# Fitting a minibinder to an Idiomarinaceae DNA uptake protein

An aspartate at the end of a short helix is the landmark of this site on the DNA uptake protein from Idiomarinaceae. Around it lie exposed leucines and side chains of both charges, and against them sits an 80-residue minibinder with two helices. However plausible, the structures and binding effects described here are computed, not measured.

Target sequence: MKFKMLPIVLASFIGFSAHAMPTVSPSPIALQAEAQTGVNINTASAQEIASALVGIGIKKAEKLIEVREQLGGFTEVEQLLDVKGIGLKTLEKNRSNIRLN

Starting binder: EIAEIVALTDYLADRIPQYEGDYRDYMRDIRRGPGASREKRRQYRRLHRHITRRLRQTRQAYRELRRALAAAIARAIANN

Structure prediction before any mutation:
């Protein structure tokens, strides 16, 4: 019982993320900008993520969504490092194509 | 019971090298000079904070799990 708490450390991390951030309200201009670049990793499907991000296949995109659910949404792109198989090189390669809102 | 602890220990042992690699990549990038822009400095502060916190947390969890494994094995032997 106590040792299952170690995976739950990640789950308790999720709880804090769900409460942390006032969302940046999309303006009408932000809606137009979403049509221009990037993928919103907080709303996108696994297929959309895999198609948009380099070095992230469908399996990694599914794991990304699992982490997204555990966190209650990403508040910082650095949280992608918590996805197994996504490291700093992959994050930096894709940073300009990642949107949170 | 012991099998679950071993599986979780193996998972954490795999995560630690990945965070260590991220730290090395971060240190290499900052040494090369990412520019002095305010946005880039904020990005590096967030990276440093996240990587060091996750590495510390994962190492701590791994140590606790190893202790728990040793204790579980000791109890199993003592109950024989």
């Amino acid at each position: 019982m106590k040792f299952k708490m170690l995976p739950i450390v990640l789950a308790s991390f999720i709880g804090f993320s769900a409460h942390a951030m006032p969302t940046v309200s999309p303006s009408p201009i932000a809606l137009q900008a979403e049509a221009q670049t990037g993928v919103n990793i907080n709303t996108a499907s696994a297929q959309e993520i895999a198609s948009a991000l380099v070095g992230i296949g469908i399996k990694k995109a599914e794991k990304l969504i699992e982490v997204r659910e555990q966190l209650g949404g990403f508040t910082e792109v650095e949280q992608l490092l918590d996805v197994k198989g996504i490291g700093l090189k992959t994050l930096e390669k894709n940073r300009s194509n990642i949107r949170l809102n | 019971e012991i099998a679950e602890i071993v599986a979780l220990t193996d998972y954490l042992a795999d995560r630690i090298p990945q965070y260590e690699g991220d730290y090395r990549d971060y240190m290499r990038d900052i040494r090369r000079g990412p520019g002095a822009s305010r946005e880039k400095r904020r990005q590096y502060r967030r990276l440093h904070r996240h990587i060091t916190r996750r590495l510390r947390q994962t190492r701590q969890a791994y140590r606790e799990l190893r202790r728990a494994l040793a204790a579980a094995i000791a109890r199993a032997i003592a109950n024989n």

That aspartate is target D82, met by binder Y19, H50 and R54. Each design is compared with the reference, meaning the best binder so far, initially the starting one. All mutations are in the binder.

## The helices facing target E78 to L88

The complex with the binder bearing I5→E/L47→P is likely looser than with the reference. Binder position 5, in helix 1, makes no lasting contact either way. In helix 2, proline still rests against target E78 and L88 as leucine does, but the binder shifts toward contacts with target E92, and its D25 and Q43 let go of target L88 and R95. Proline may distort the helix, though the two mutations are not separated.

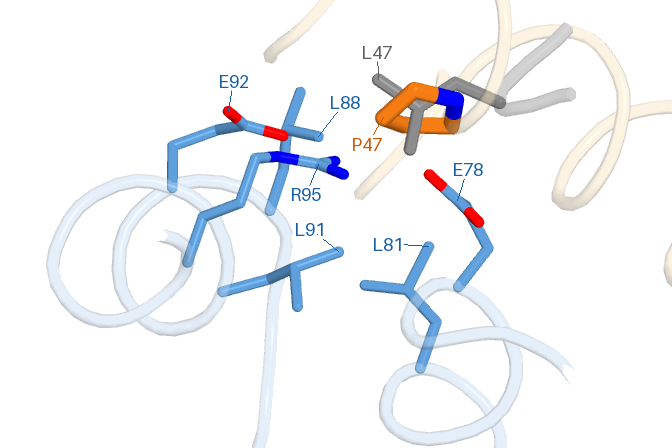
L47→P near target E78, L88 and E92, with the old side chain gray, the new one orange and target residues blue. The close-ups each come from a single predicted structure, whose polar contacts are dashed; only those that persist from model to model count as bonds in the text.

As a result of R15→K/D25→E, much predicted affinity is lost. In the reference, these helix 1 residues hydrogen-bond to the target L81 backbone and lean on target L88, respectively, whereas the variant cannot be placed reliably. Both charges are preserved, so reach or shape probably matters at one position or both.

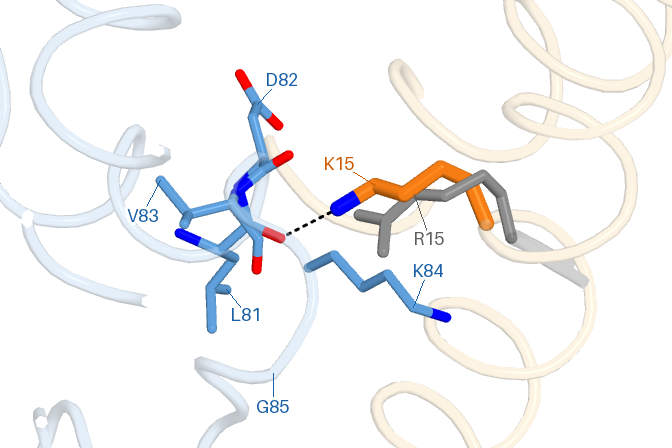
R15→K beside target L81, D82 and K84.

Against the target, the R46→Y variant is predicted to perform far worse than the reference. Binder R46, in helix 2, lies against target E78 and forms a salt bridge with it, despite the like charge of target R95 nearby. Tyrosine's contacts are uncertain, but a neutral ring cannot make that bridge, which may explain the drop.

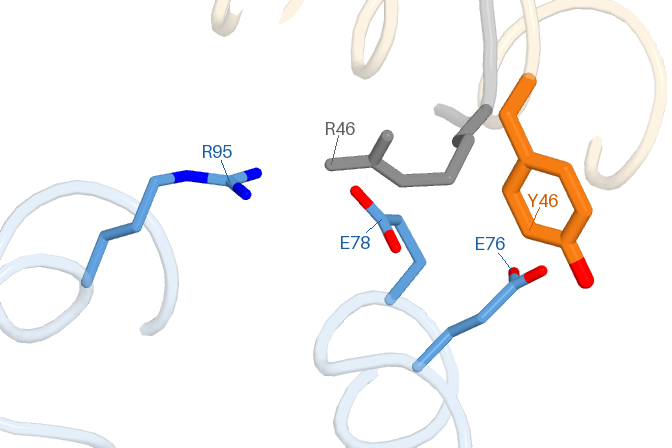
R46→Y overlaid on the reference pose, with target E76, E78 and R95.

The thing to know about L47→H is that it greatly weakens the modelled interaction. The original leucine fits against target E78 and L88, and no dependable arrangement emerges with histidine. A polar ring is presumably a poor substitute beside a target leucine.

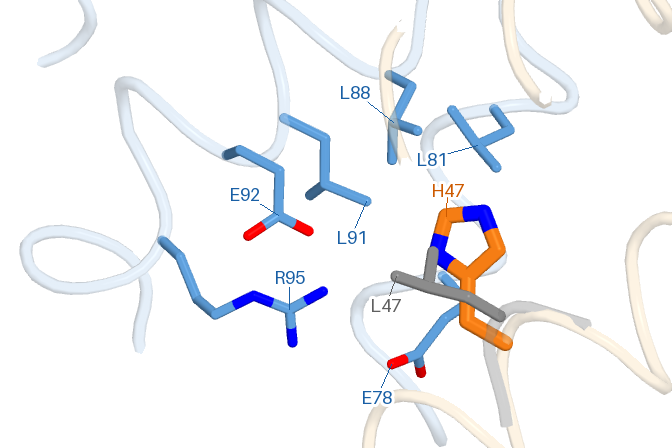
L47→H overlaid on the reference pose, among target E78, L81 and L88.

Predicted binding by the E4→W variant trails far behind that of the reference. Binder E4, early in helix 1, has no stable partner on the target, yet the variant's position becomes uncertain. The contacts do not explain this result.

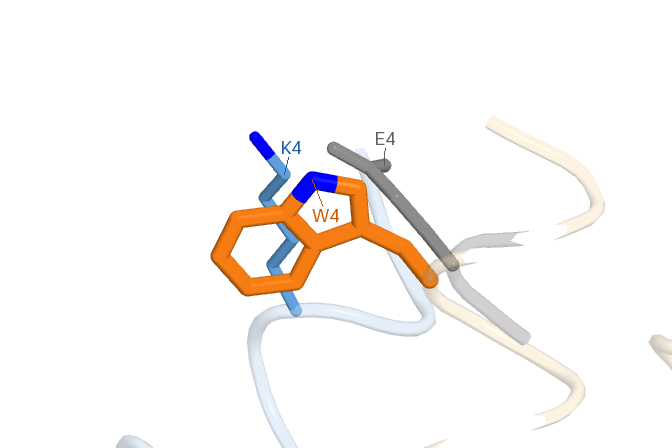
E4→W overlaid on the reference pose, near target K4.

With R46→E/H50→S, the binder is expected to hold the target far less firmly. In the reference, binder H50 nestles against target E78, Q79 and L81 and hydrogen-bonds to target D82 and the E78 backbone. Serine is probably too small to do all that, while glutamate at 46 would repel target E78. The variant has no trustworthy placement, and either mutation could be responsible.

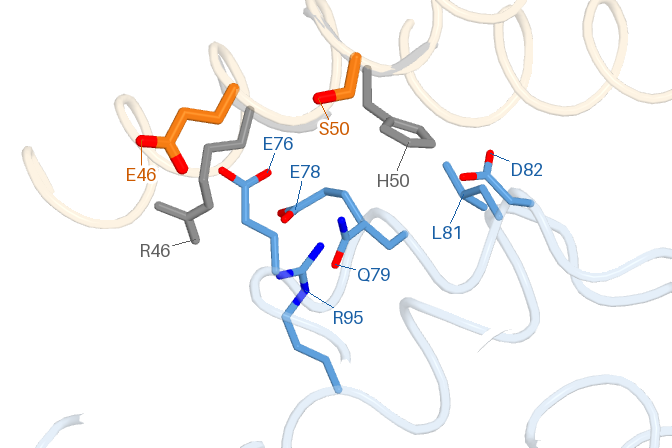
R46→E/H50→S overlaid on the reference pose, with target E78, Q79, L81 and D82.

The complex with the binder bearing D14→R/K40→R is likely much looser than with the reference. Binder D14, in helix 1, forms a salt bridge with target K84, while K40, in helix 2, only grazes target E92. The new geometry is unresolved. Charge reversal opposite the target lysine is the natural suspect, although it is not tested alone.

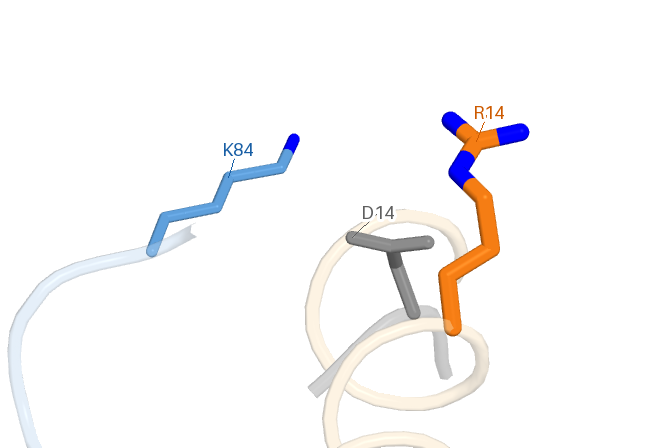
D14→R overlaid on the reference pose, opposite target K84.

As a result of E4→K/D25→P, computed affinity falls sharply. Of these binder residues, only D25 has a regular partner in the reference, target L88, and the variant's contacts cannot be assigned. Proline could disrupt helix 1, but the tryptophan result warns against assuming that position 4 is harmless.

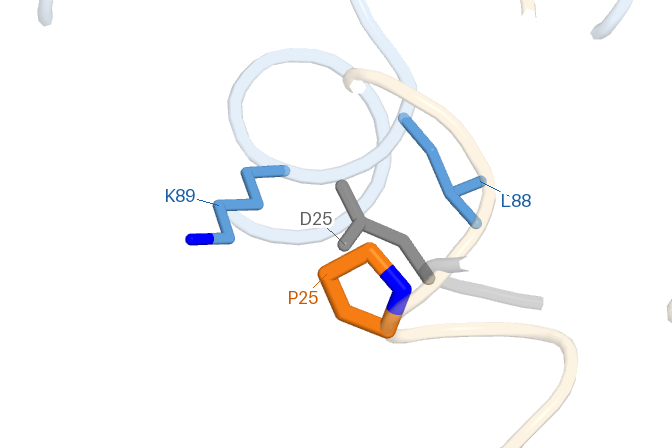
D25→P overlaid on the reference pose, beside target L88 and K89.

Against the target, the I51→F variant is predicted to fare far worse than the reference. Binder I51, in helix 2, sits against target L81, while the phenylalanine version finds no convincing fit. Both side chains are hydrophobic, so the ring's bulk or shape is the likely problem.

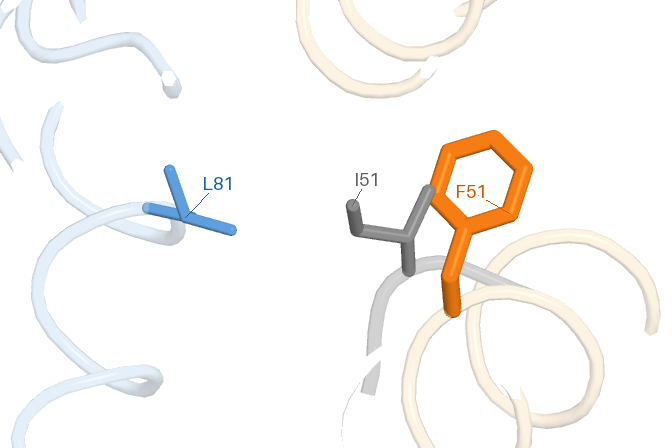
I51→F overlaid on the reference pose, next to target L81.

The thing to know about Y19→Q/R28→K is that it weakens the predicted interaction. In helix 1 of the reference, Y19 hydrogen-bonds to target D82 and R28 lies near the like charge of target K89. Lysine keeps that charge, and glutamine may fall short of the aspartate, but the variant's placement is too doubtful to confirm this or to assign blame.

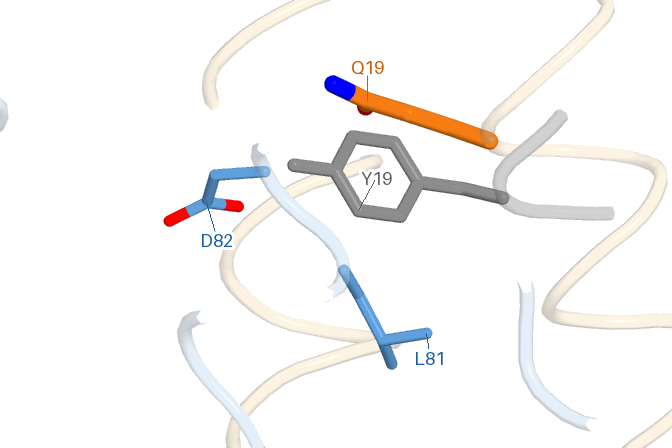
Y19→Q near target L81 and D82.

## The binder's loop and far end

Predicted binding by the G33→N variant far surpasses that of the reference. Neither residue at this loop position keeps contact with the target, but binder K40 gains a salt bridge to target E92. Replacing flexible glycine may steady the loop and help position helix 2. This design becomes the reference.

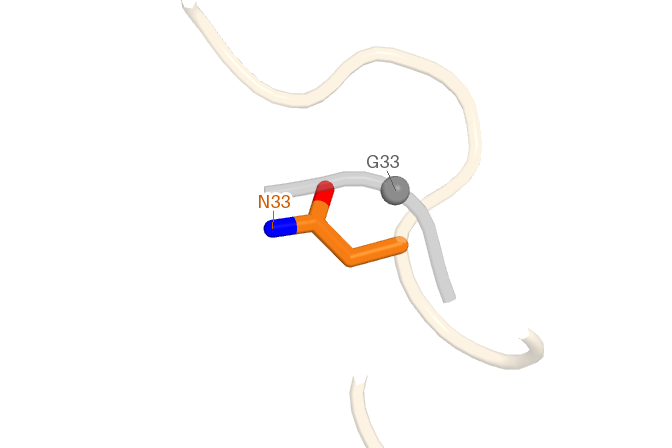
G33→N, with no target residue close enough to draw.

With R75→I, the binder is expected to hold the target about as firmly. Neither side chain, late in helix 2, engages the target consistently, which fits the lack of effect. The mutation is not kept.

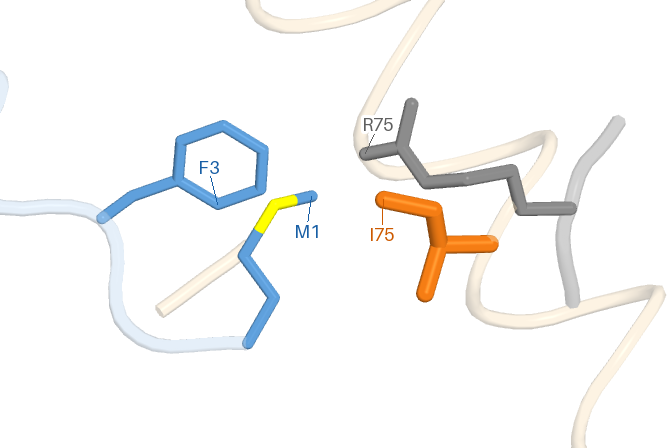
R75→I with target M1 and F3.

## Around target L88 and along binder helix 2

The complex with the binder bearing Y26→L is likely tighter than with the reference. The helix 1 tyrosine only brushes target L88, whereas leucine settles against it, and binder D22 gains packing there too. A closer hydrophobic fit plausibly outweighs binder K40's new proximity to the like charge of target R95. L26 joins N33 in the reference.

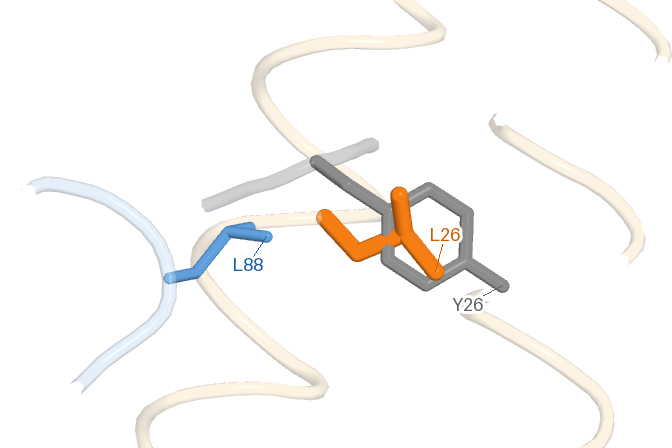
Y26→L beside target L88.

As a result of L65→F, predicted affinity is essentially neither gained nor lost. The helix 2 leucine has no regular target partner, and phenylalanine just skims target F3, apparently too lightly to matter. The reference keeps L65.

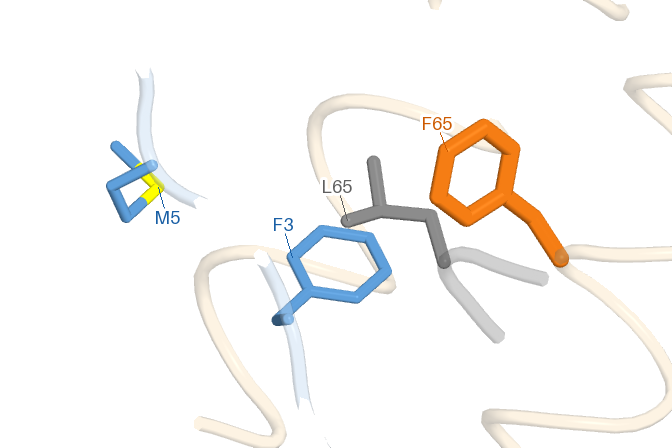
L65→F near target F3 and M5.

Against the target, the D22→S variant is computed to perform on par with the reference. Binder D22 lies against target G87 and L88 and hydrogen-bonds to the L88 backbone, while serine makes only glancing contact with these and target L81. The binder shifts, so its H50 loses packing with target L81 and its R28 moves away from target K89. Reduced repulsion may offset the lost contacts. D22 stays.

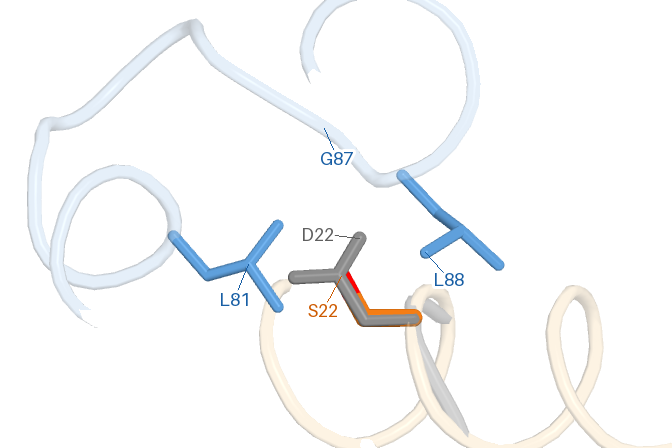
D22→S with target L81, G87 and L88, the old binder overlaid on the new pose.

The thing to know about A61→Q/R67→N is that it leaves the modelled interaction about the same. Both helix 2 positions lack persistent target contacts before and after, and neither mutation is carried forward.

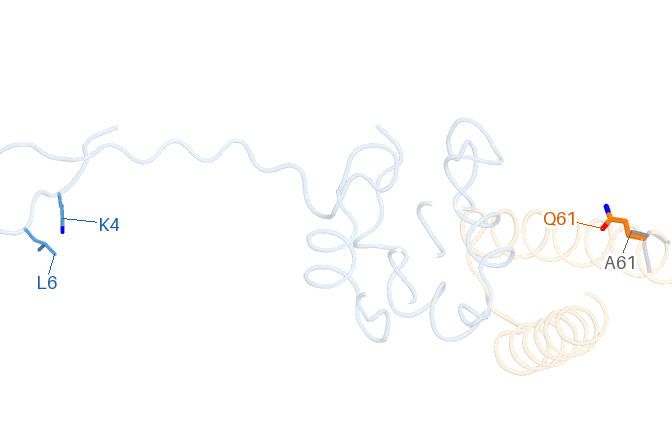
A61→Q near target K4 and L6.

## The target loop around K84

Predicted binding by the L12→A/R15→M variant surpasses that of the reference. Binder position 12 has no lasting target contact in either form. At 15, arginine's hydrogen bond to the target L81 backbone gives way to methionine lying along target D82, V83 and K84.

The binder also shifts. Its Y11 and Q18 gain hydrogen bonds to the backbones of target D82 and L81, respectively, its D14 now rests against target K84, and its D25 leaves target L88. Flexible, uncharged methionine may let helix 1 seat better against this loop, though the smaller alanine could contribute. Both mutations are kept.

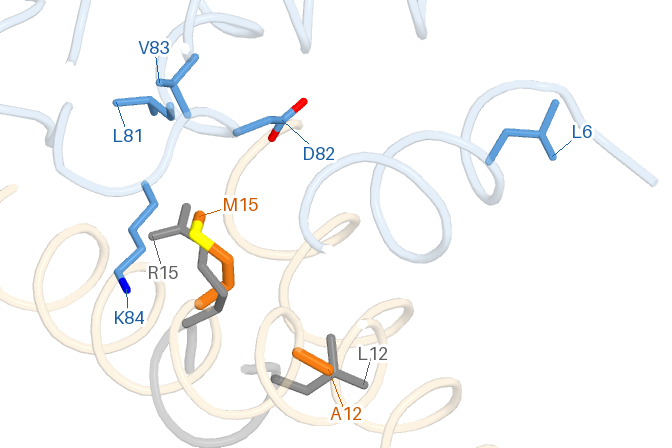
L12→A/R15→M with target L6, L81, D82, V83 and K84.

## The whole interface

The best design overall carries L12→A/R15→M/Y26→L/G33→N and is predicted to bind far better than the start, with a confidently modelled interface.

Final binder: EIAEIVALTDYAADMIPQYEGDYRDLMRDIRRNPGASREKRRQYRRLHRHITRRLRQTRQAYRELRRALAAAIARAIANN

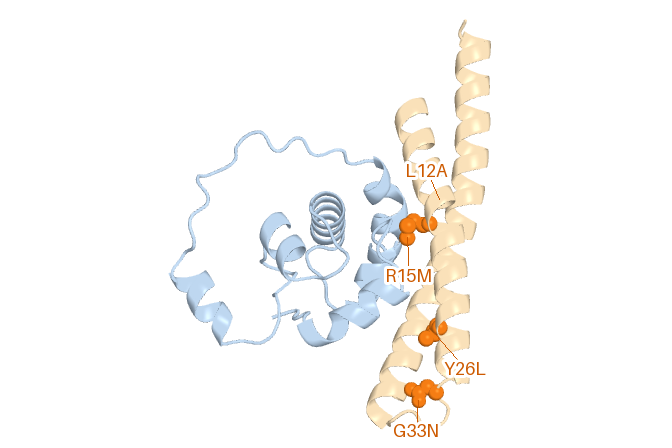
The final complex, with the target pale blue, the binder pale orange and side chains that differ from the start as orange spheres.

The predictions favor a binder that surrounds target D82 with polar partners, here Y19, H50 and R54, and matches the neighboring charges: binder D14 to target K84, R46 to target E78 and K40 to target E92. Binder Y11, Q18 and D22 add hydrogen bonds to the target backbone from L81 to L88, although serine is tolerated at 22.

For packing, they favor aliphatic side chains: binder L26 and L47 on target L88, I51 on target L81, and M15, tested together with A12, along the target loop. They also prefer asparagine to glycine at binder position 33, while the mutations tried from 61 to 75 make little difference.

They argue against the rings tried at binder positions 4, 46, 47 and 51. On the weaker evidence of paired mutations, they also disfavor prolines in the contacting helices and charge reversals opposite target E78 or K84.